How does a small helical protein hold on to a surface that offers so much to water? The site here, on a bacterial HTH MerR-type domain-containing protein, is lined with glutamines, asparagines and positive charges, with only scattered hydrophobic side chains. Any polar group that a binder buries gives up its water and needs a partner in return.

The target sequence is: MAISGNPRMMAHDIARGLTNVTPASLKKYTPQDLKVLVNNLQIVLREIRGKQTPQGDLMALKQRNQHLQHINQAITIITNYAKKRKIQL

The starting binder, 65 residues forming two helices joined by a loop, is: SIRDAILEYMEKLEQSQNQLKAVINYLAENSEPDDEAADRAIEQIFEKVQELQRQYDRLLSILRQ

The two are predicted to dock like this:
């Protein structure tokens, strides 16, 4: 959790696997914080999807897929957390 | 070869990470609100995934030299 949070930077850290989103960590977030975080995760997701990976660079392709997986997992955790608590995202 | 054995082990580390991430998703989707045992399990499983990623990265560094 970032103390002086930049939500775009947090979304990038999540993609890189440097920060985990868990139900426990989400308890301190307001509904507005959750909306902002999901929005930034979706922006970073689009950036990664639109980025071209050099042909034949298998390690770059694996890293790109890992980052996509980390973002999608974070979105899943946040959306289920909000659904269970009837928070509108 | 030693290189082939390391690559095979790295693939198993990836498979293990993916299986653990699937368990995280299952718990996140199916647990009750404020189920503290499920929350602790998710935290512990993320820690294990990070351990496996560190092992993977170490082996990758070895293969590069």
């Amino acid at each position: 959790m970032a103390i002086s949070g930049n939500p775009r930077m947090m979304a990038h850290d999540i993609a890189r696997g440097l920060t985990n989103v868990t139900p426990a960590s989400l308890k301190k977030y307001t509904p507005q914080d959750l909306k902002v975080l999901v929005n930034n995760l979706q922006i970073v997701l689009r950036e990664i999807r639109g980025k071209q990976t050099p042909q034949g660079d298998l390690m770059a392709l694996k890293q790109r897929n890992q980052h996509l997986q980390h973002i999608n997992q974070a979105i899943t955790i946040i959306t289920n957390y909000a659904k269970k608590r009837k928070i509108q995202l | 070869s030693i290189r082939d054995a390391i690559l095979e082990y790295m693939e198993k580390l990836e498979q293990s990470q993916n299986q653990l991430k699937a368990v995280i998703n299952y718990l996140a989707e199916n647990s009750e609100p404020d189920d503290e045992a499920a929350d602790r399990a998710i935290e512990q499983i993320f820690e294990k995934v990070q351990e496996l990623q560190r092992q993977y990265d170490r082996l990758l560094s070895i293969l590069r030299q």

All structures and effects on binding here are computed, not measured, and may be mistaken. Each mutant is made from the current lead, initially the starting binder, and compared with it. Changed residues always belong to the binder, and the partners they touch to the target.

## Position 39

Asp39, in the second helix, forms a salt bridge with the target's Lys27. What does the extra reach of Asp39 to Glu do? The modelled interaction is essentially unchanged, and the change is set aside. Glu makes the same bridge, probably because the flexible lysine can meet either length.

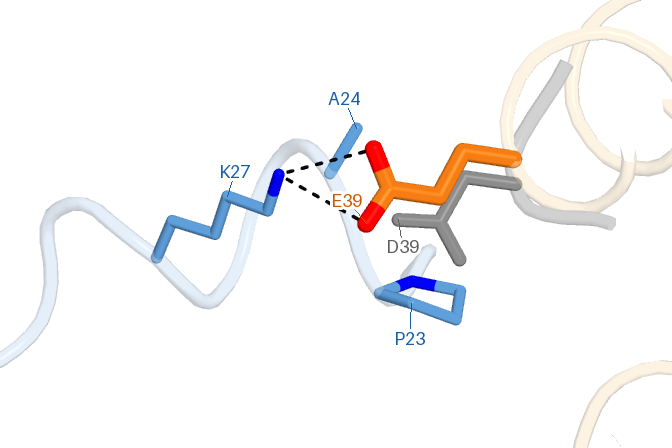
Asp39 to Glu near the target's Pro23, Ala24 and Lys27, with the old side chain gray, the new one orange and target residues blue. These views use one predicted model apiece and draw its polar contacts as dashes; the discussion ignores those that don't recur across predictions.

## Position 60

Leu60, late in the second helix, rests against the target's Met59. How does a charge fare here, with Leu60 to Glu? The calculation has no real preference, so the lead stays. Glu only grazes Met59, suggesting that this hydrophobic contact contributes little.

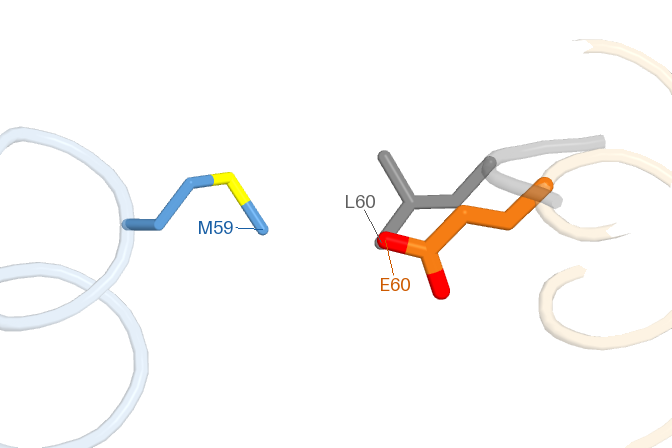
Leu60 to Glu beside the target's Met59.

## Positions 21, 29 and 56

In the first helix, Lys21 hydrogen-bonds with the target's Gln69, His70 and Gln73, and Glu29 lies against Thr76 and Asn80. Tyr56, in the second, skims Met59 and Lys62. What follows from Lys21 to Gln, Glu29 to Asp and Tyr56 to Arg? This mutant is a far poorer predicted binder and is dropped. It finds no reliable placement on the target. Losing lysine's reach is one possible cause, but the three changes cannot be separated.

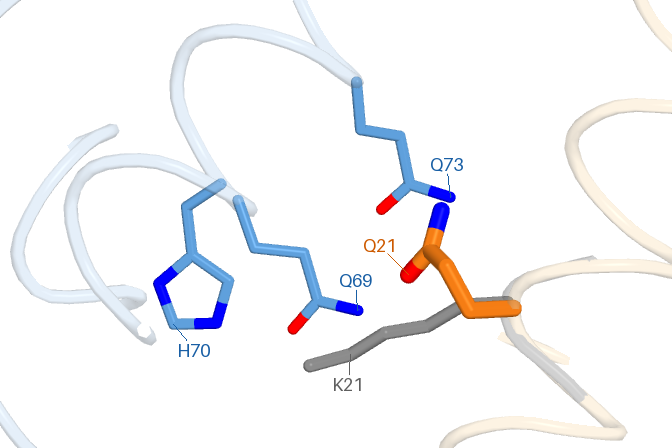
Lys21 to Gln, overlaid on the earlier design's pose, with the target's Gln69, His70 and Gln73.

## Positions 14, 21 and 29

Glu14, also in the first helix, pairs with the target's Lys62. What if Glu14 to Pro joins Lys21 to Gly and Glu29 to Lys, at the Gln73 and Asn80 contacts just described? The calculation strongly disfavors the mutant, which is discarded. Its position on the target is uncertain. Proline and glycine both tend to destabilize helices, so the fold may suffer along with the contacts.

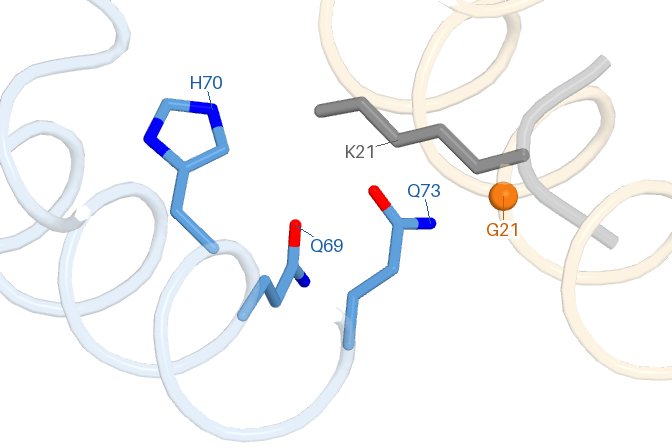
Lys21 to Gly with the target's Gln69, His70 and Gln73.

## Positions 18, 46 and 64

Asn18 hydrogen-bonds to the target's Gln69, Arg64 brushes Met59, and Phe46, in the second helix, lies across Asn20, Thr22, Gln73 and Ile77. What comes of Asn18 to Gln, Phe46 to Leu and Arg64 to Asn? The modelled interaction gets weaker, and the lead stands. Gln18 loses the hydrogen bond, Leu46 retains only Thr22 and Ile77, and Asn64 remains marginal. The binder's Lys21 also loses its bond to His70, so the cost may be spread over several positions.

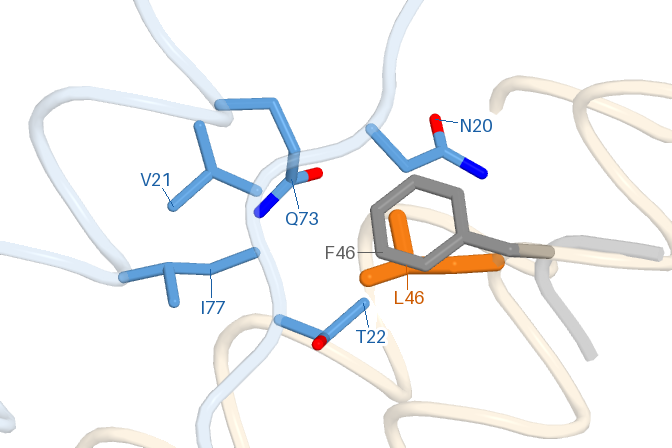
Phe46 to Leu among the target's Asn20, Thr22, Gln73 and Ile77.

## Position 34

From the connecting loop, Asp34 forms a salt bridge with the target's Arg85. Does Asp34 to Glu matter? The two perform about equally in silico, and Asp stays. The bridge survives, so charge seems to count for more than length.

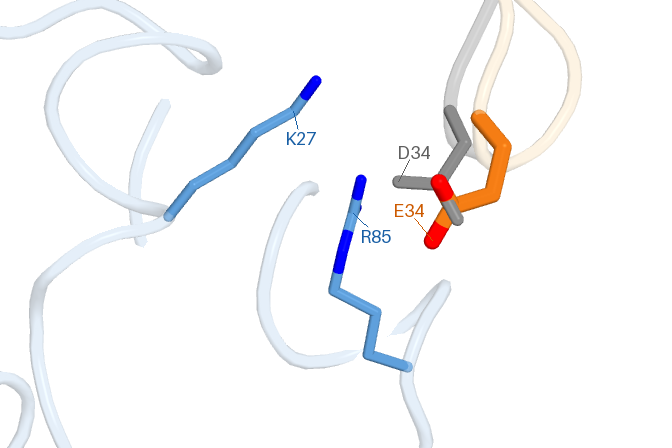
Asp34 to Glu with the target's Lys27 and Arg85.

## Position 29

Glu29 sits against the target's Thr76 and Asn80. What does a large aromatic ring do here, with Glu29 to Trp? It is expected to reduce affinity sharply and is not kept. Trp touches only Asn80, and the binder's Ala28 loses Ile77. A rigid ring may fit this polar edge badly, though these modest losses hardly explain so large a drop.

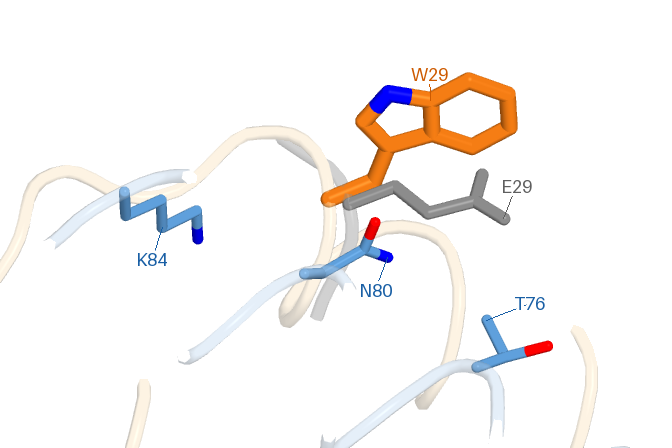
Glu29 to Trp near the target's Thr76, Asn80 and Lys84.

## Positions 14, 34 and 43

Glu14 and Asp34 pair with the target's Lys62 and Arg85, while Glu43, in the second helix, hydrogen-bonds to Thr22. What happens with Glu14 to Gln, Asp34 to Val and Glu43 to Met? The mutant underperforms badly in silico and goes no further. No dependable bound arrangement emerges. Removing three acids at once plausibly weakens the attraction to a positive surface, without singling out any one of them.

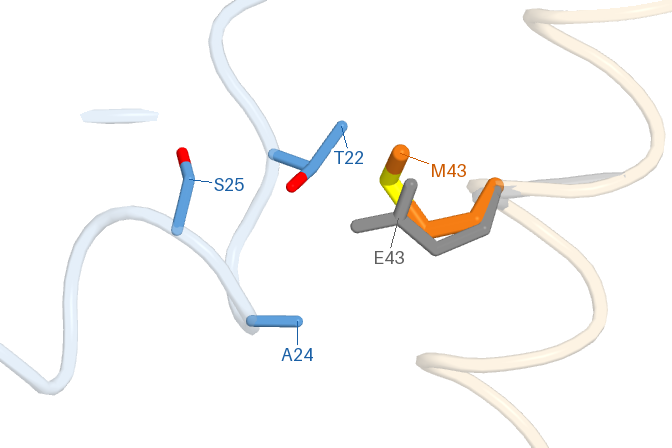
Glu43 to Met, overlaid on the earlier design's pose, with the target's Thr22, Ala24 and Ser25.

## Position 21

Lys21 reaches into the target's cluster of Gln69, His70 and Gln73. Does the kind of positive group matter, as in Lys21 to Arg? The modelled interaction gets much stronger, and this mutant becomes the current lead.

Arg gives up Gln69 but lies against both His70 and Gln73 and hydrogen-bonds to each. Its flat guanidinium group offers a broad face and several donors, which probably suits a histidine ring and an amide. Elsewhere, the binder's Gln17 gains a bond to His70 and its Asp34 a bridge to Lys27, while its Asn18, Ala28 and Glu29 lose contacts.

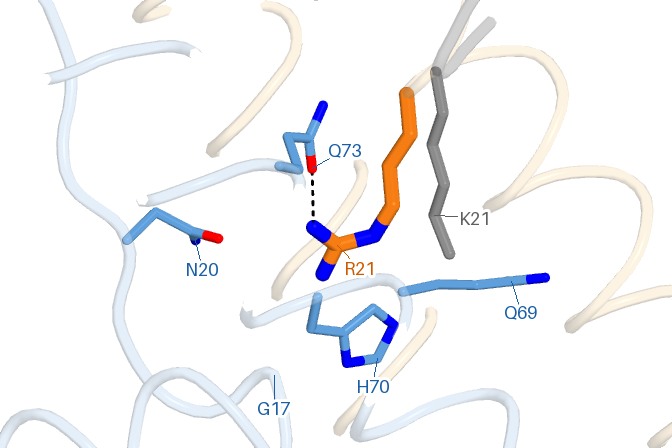
Lys21 to Arg with the target's Asn20, Gln69, His70 and Gln73.

## Positions 7, 28 and 29

Along the first helix, Leu7 grazes the target's Met59, Ala28 has a backbone hydrogen bond with Lys84, and Glu29 now only skirts Thr76, Asn80 and Lys84. What do Leu7 to Ile, Ala28 to Val and Glu29 to Lys bring? The result is a better predicted binder, and all three pass into the current lead.

Val28 keeps the backbone bond and nestles against Ile77 and Asn80, while Ile7 and Lys29 have little or no contact. Covering hydrophobic Ile77 is an attractive explanation, but the valine is not tested alone.

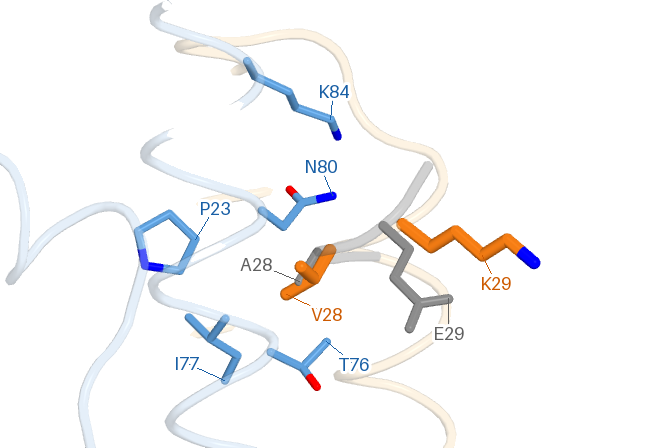
Ala28 to Val and Glu29 to Lys near the target's Ile77, Asn80 and Lys84.

## Positions 24, 43 and 57

Glu43 bonds to the target's Thr22 and leans on Ala24. Ile24 is at the fringe of Gln73 and Ile77, and Asp57 at that of Leu18. How do Ile24 to Val, Glu43 to Ala and Asp57 to Asn fare? Predicted affinity holds level, and none is adopted. All three new residues touch only lightly. The Thr22 bond appears dispensable, though new contacts from the binder's Phe46 and Gln50 may compensate.

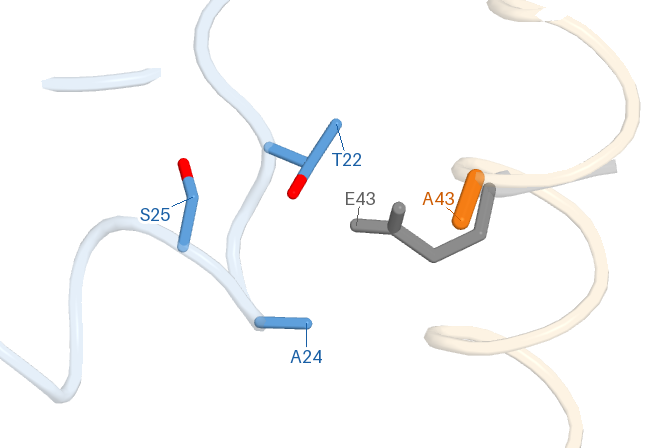
Glu43 to Ala with the target's Thr22, Ala24 and Ser25.

## Positions 14, 29 and 56

Glu14 now engages the target's Gln66 as well as Lys62. Lys29 brushes Lys84, and Tyr56 skims Met59, Lys62 and Gln66. What about Glu14 to Lys, Lys29 to Glu and Tyr56 to His? The calculation disfavors them, and the lead is retained. Lys14 merely grazes Gln66, Glu29 stays peripheral, His56 has no lasting partner, and the binder's Gln17 lets go of His70. Repulsion between Lys14 and the target's Lys62 is plausible, though not isolated.

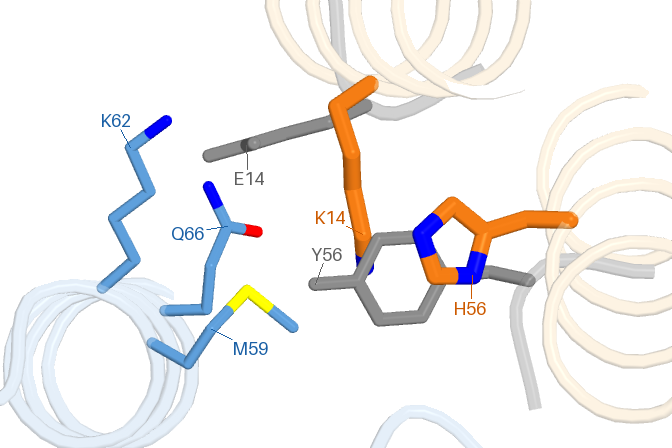
Glu14 to Lys and Tyr56 to His near the target's Met59, Lys62 and Gln66.

## Positions 21, 28 and 46

Arg21 holds the target's His70 and Gln73, Val28 meets Ile77, Asn80 and Lys84, and Phe46 covers Asn20, Thr22 and Ile77. Where do Arg21 to Leu, Val28 to Leu and Phe46 to Leu take us? The modelled interaction is about as strong as before, so the lead is unchanged.

Leu21 lies against Gln69 and Gln73 without hydrogen bonds. Leu28 adds a backbone bond with Asn80, and Leu46 gains one with Asn20 while leaving Ile77. These gains may offset the lost arginine, and close packing may be part of what position 21 supplies.

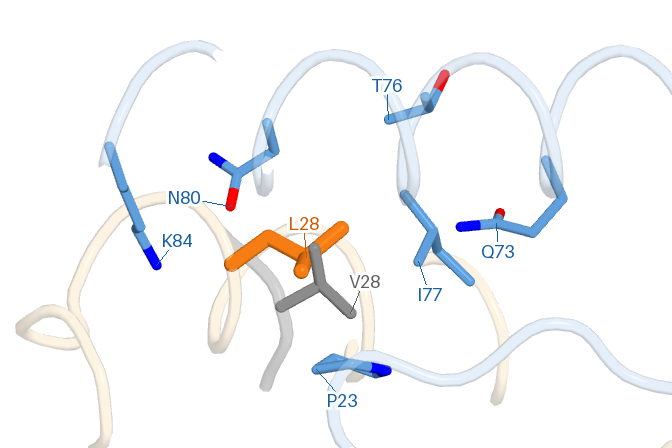
Val28 to Leu among the target's Ile77, Asn80 and Lys84.

## Position 39 again

Asp39 still pairs with the target's Lys27. Does Asp39 to Glu behave differently in the current lead? The calculation is again indifferent, and Asp remains. The salt bridge persists, supporting the idea that either acid serves.

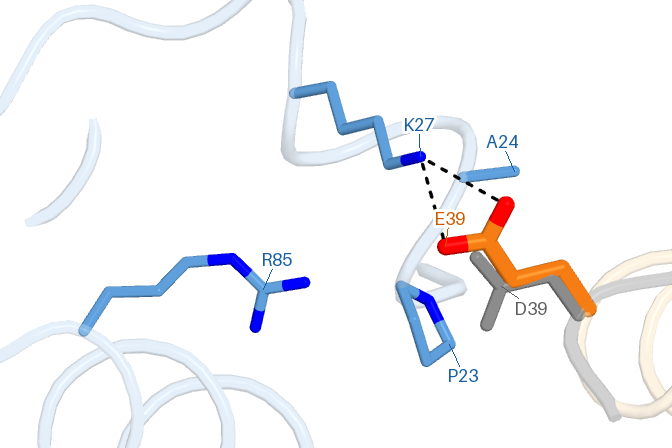
Asp39 to Glu with the target's Pro23, Ala24, Lys27 and Arg85.

## Position 14

Glu14 has its salt bridge to the target's Lys62 and a hydrogen bond to Gln66. What does Glu14 to Leu do? Expected affinity hardly moves, and the change is left behind. Leu rests on Gln66, while the binder's Glu11, a helical turn away, takes over Lys62. A neighboring acid can apparently stand in.

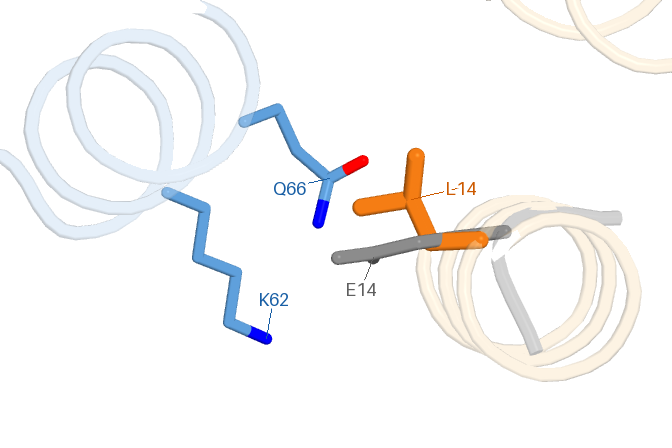
Glu14 to Leu beside the target's Lys62 and Gln66.

## Positions 10, 50 and 60

Gln50, in the second helix, hydrogen-bonds to the backbone of the target's Leu18. Met10 and Leu60 brush Met59, the latter also Gln63. What follows from Met10 to Leu, Gln50 to Met and Leu60 to Phe? The mutant ties with the lead in silico and is not kept. Met50 lies along Gly17, Leu18 and Thr19, Phe60 settles on Met59 and Gln63, and Leu10 stays marginal. The added packing may simply balance bonds lost by the binder's Gln50 and Glu14.

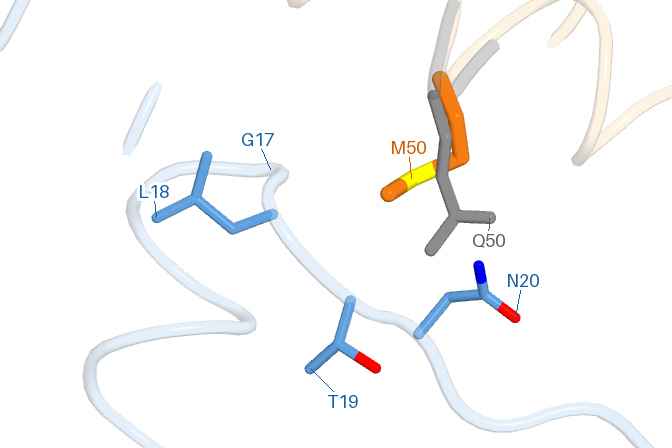
Gln50 to Met along the target's Gly17, Leu18, Thr19 and Asn20.

## Position 50

What does Gln50 to Leu do by itself, given that bond to the backbone of the target's Leu18? It is neither a better nor a poorer predicted binder, so Gln stays. Leu sits against Leu18 and Thr19, apparently trading a hydrogen bond for packing of similar worth.

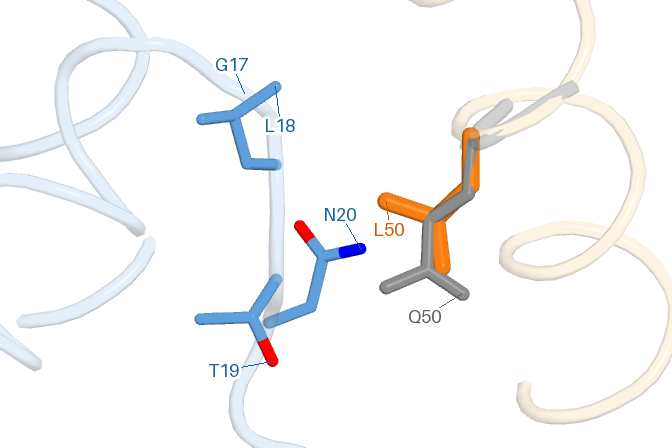
Gln50 to Leu along the target's Gly17, Leu18, Thr19 and Asn20.

## Positions 39, 46 and 64

Asp39 pairs with the target's Lys27, Phe46 covers Asn20, Thr22 and Ile77, and Arg64 skims Gln63. How do Asp39 to Leu, Phe46 to Thr and Arg64 to Asn compare? Predicted binding is much the same, and the lead holds.

Leu39 meets Pro23, Thr46 keeps Asn20 and Thr22, and Asn64 has no regular partner. The binder's Asp34 also loses its salt bridges. New contacts, including a bond from the binder's Arg21 to Asn20, may make up the difference.

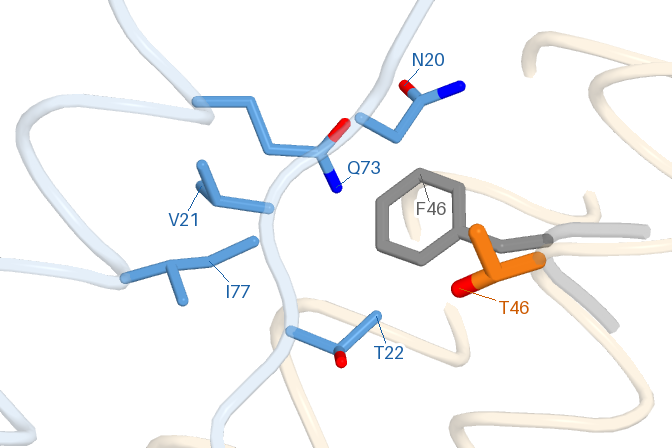
Phe46 to Thr among the target's Asn20, Thr22, Gln73 and Ile77.

## Position 46

Phe46 lies over the target's Asn20, Thr22 and Ile77. What does a charge do there, with Phe46 to Lys? The change is expected to reduce affinity and is set aside. Lys keeps Asn20 and Thr22 and bonds to Gln73, but leaves Ile77. Leu and Thr also leave Ile77 in mutants that match the lead, so the likelier cost is pulling a charge out of water with no acidic partner.

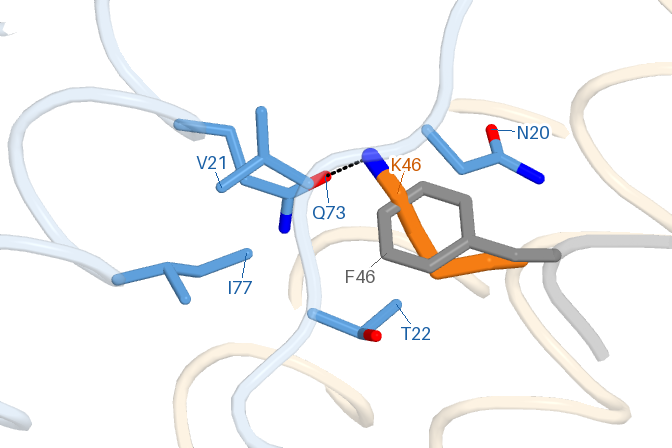
Phe46 to Lys among the target's Asn20, Thr22, Gln73 and Ile77.

## What this target wants

The best design overall carries Leu7 to Ile, Lys21 to Arg, Ala28 to Val and Glu29 to Lys. It is a far better predicted binder than the start, with a confidently modelled interface.

Its sequence is: SIRDAIIEYMEKLEQSQNQLRAVINYLVKNSEPDDEAADRAIEQIFEKVQELQRQYDRLLSILRQ

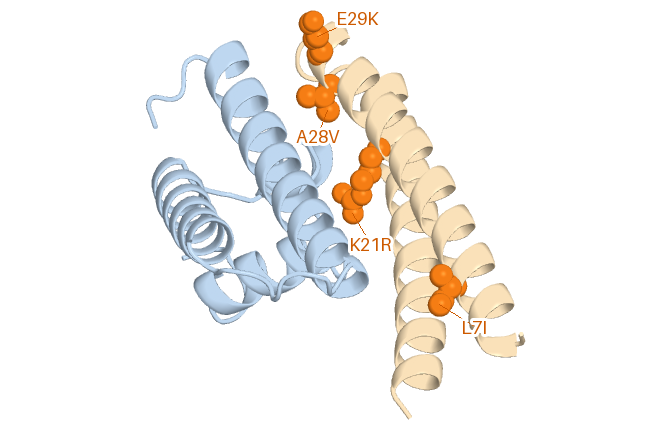
The whole final complex, with the target pale blue, the binder pale orange and side chains that differ from the start as orange spheres.

The predictions most clearly favor Arg at binder position 21, against the target's His70 and Gln73, flanked by hydrogen bonds from the binder's Gln17 and Asn25. Leu is tolerated there, at least alongside other changes. With less certainty, they favor Val or Leu at 28, covering the target's Ile77 and Asn80. Position 46 suits an uncharged side chain, not necessarily aromatic, which joins the binder's Ile42 over the target's Thr22.

Around this center, binder acids at 14, 34 and 39 meet the target's Lys62, Arg85 and Lys27, although individual bridges appear replaceable. Positions 50 and 60 accept polar or hydrophobic side chains. The calculations argue against Trp at 29 and Lys at 46 and, from combined changes only, against Lys at 14, proline and glycine in the first helix, and stripping away several acids at once.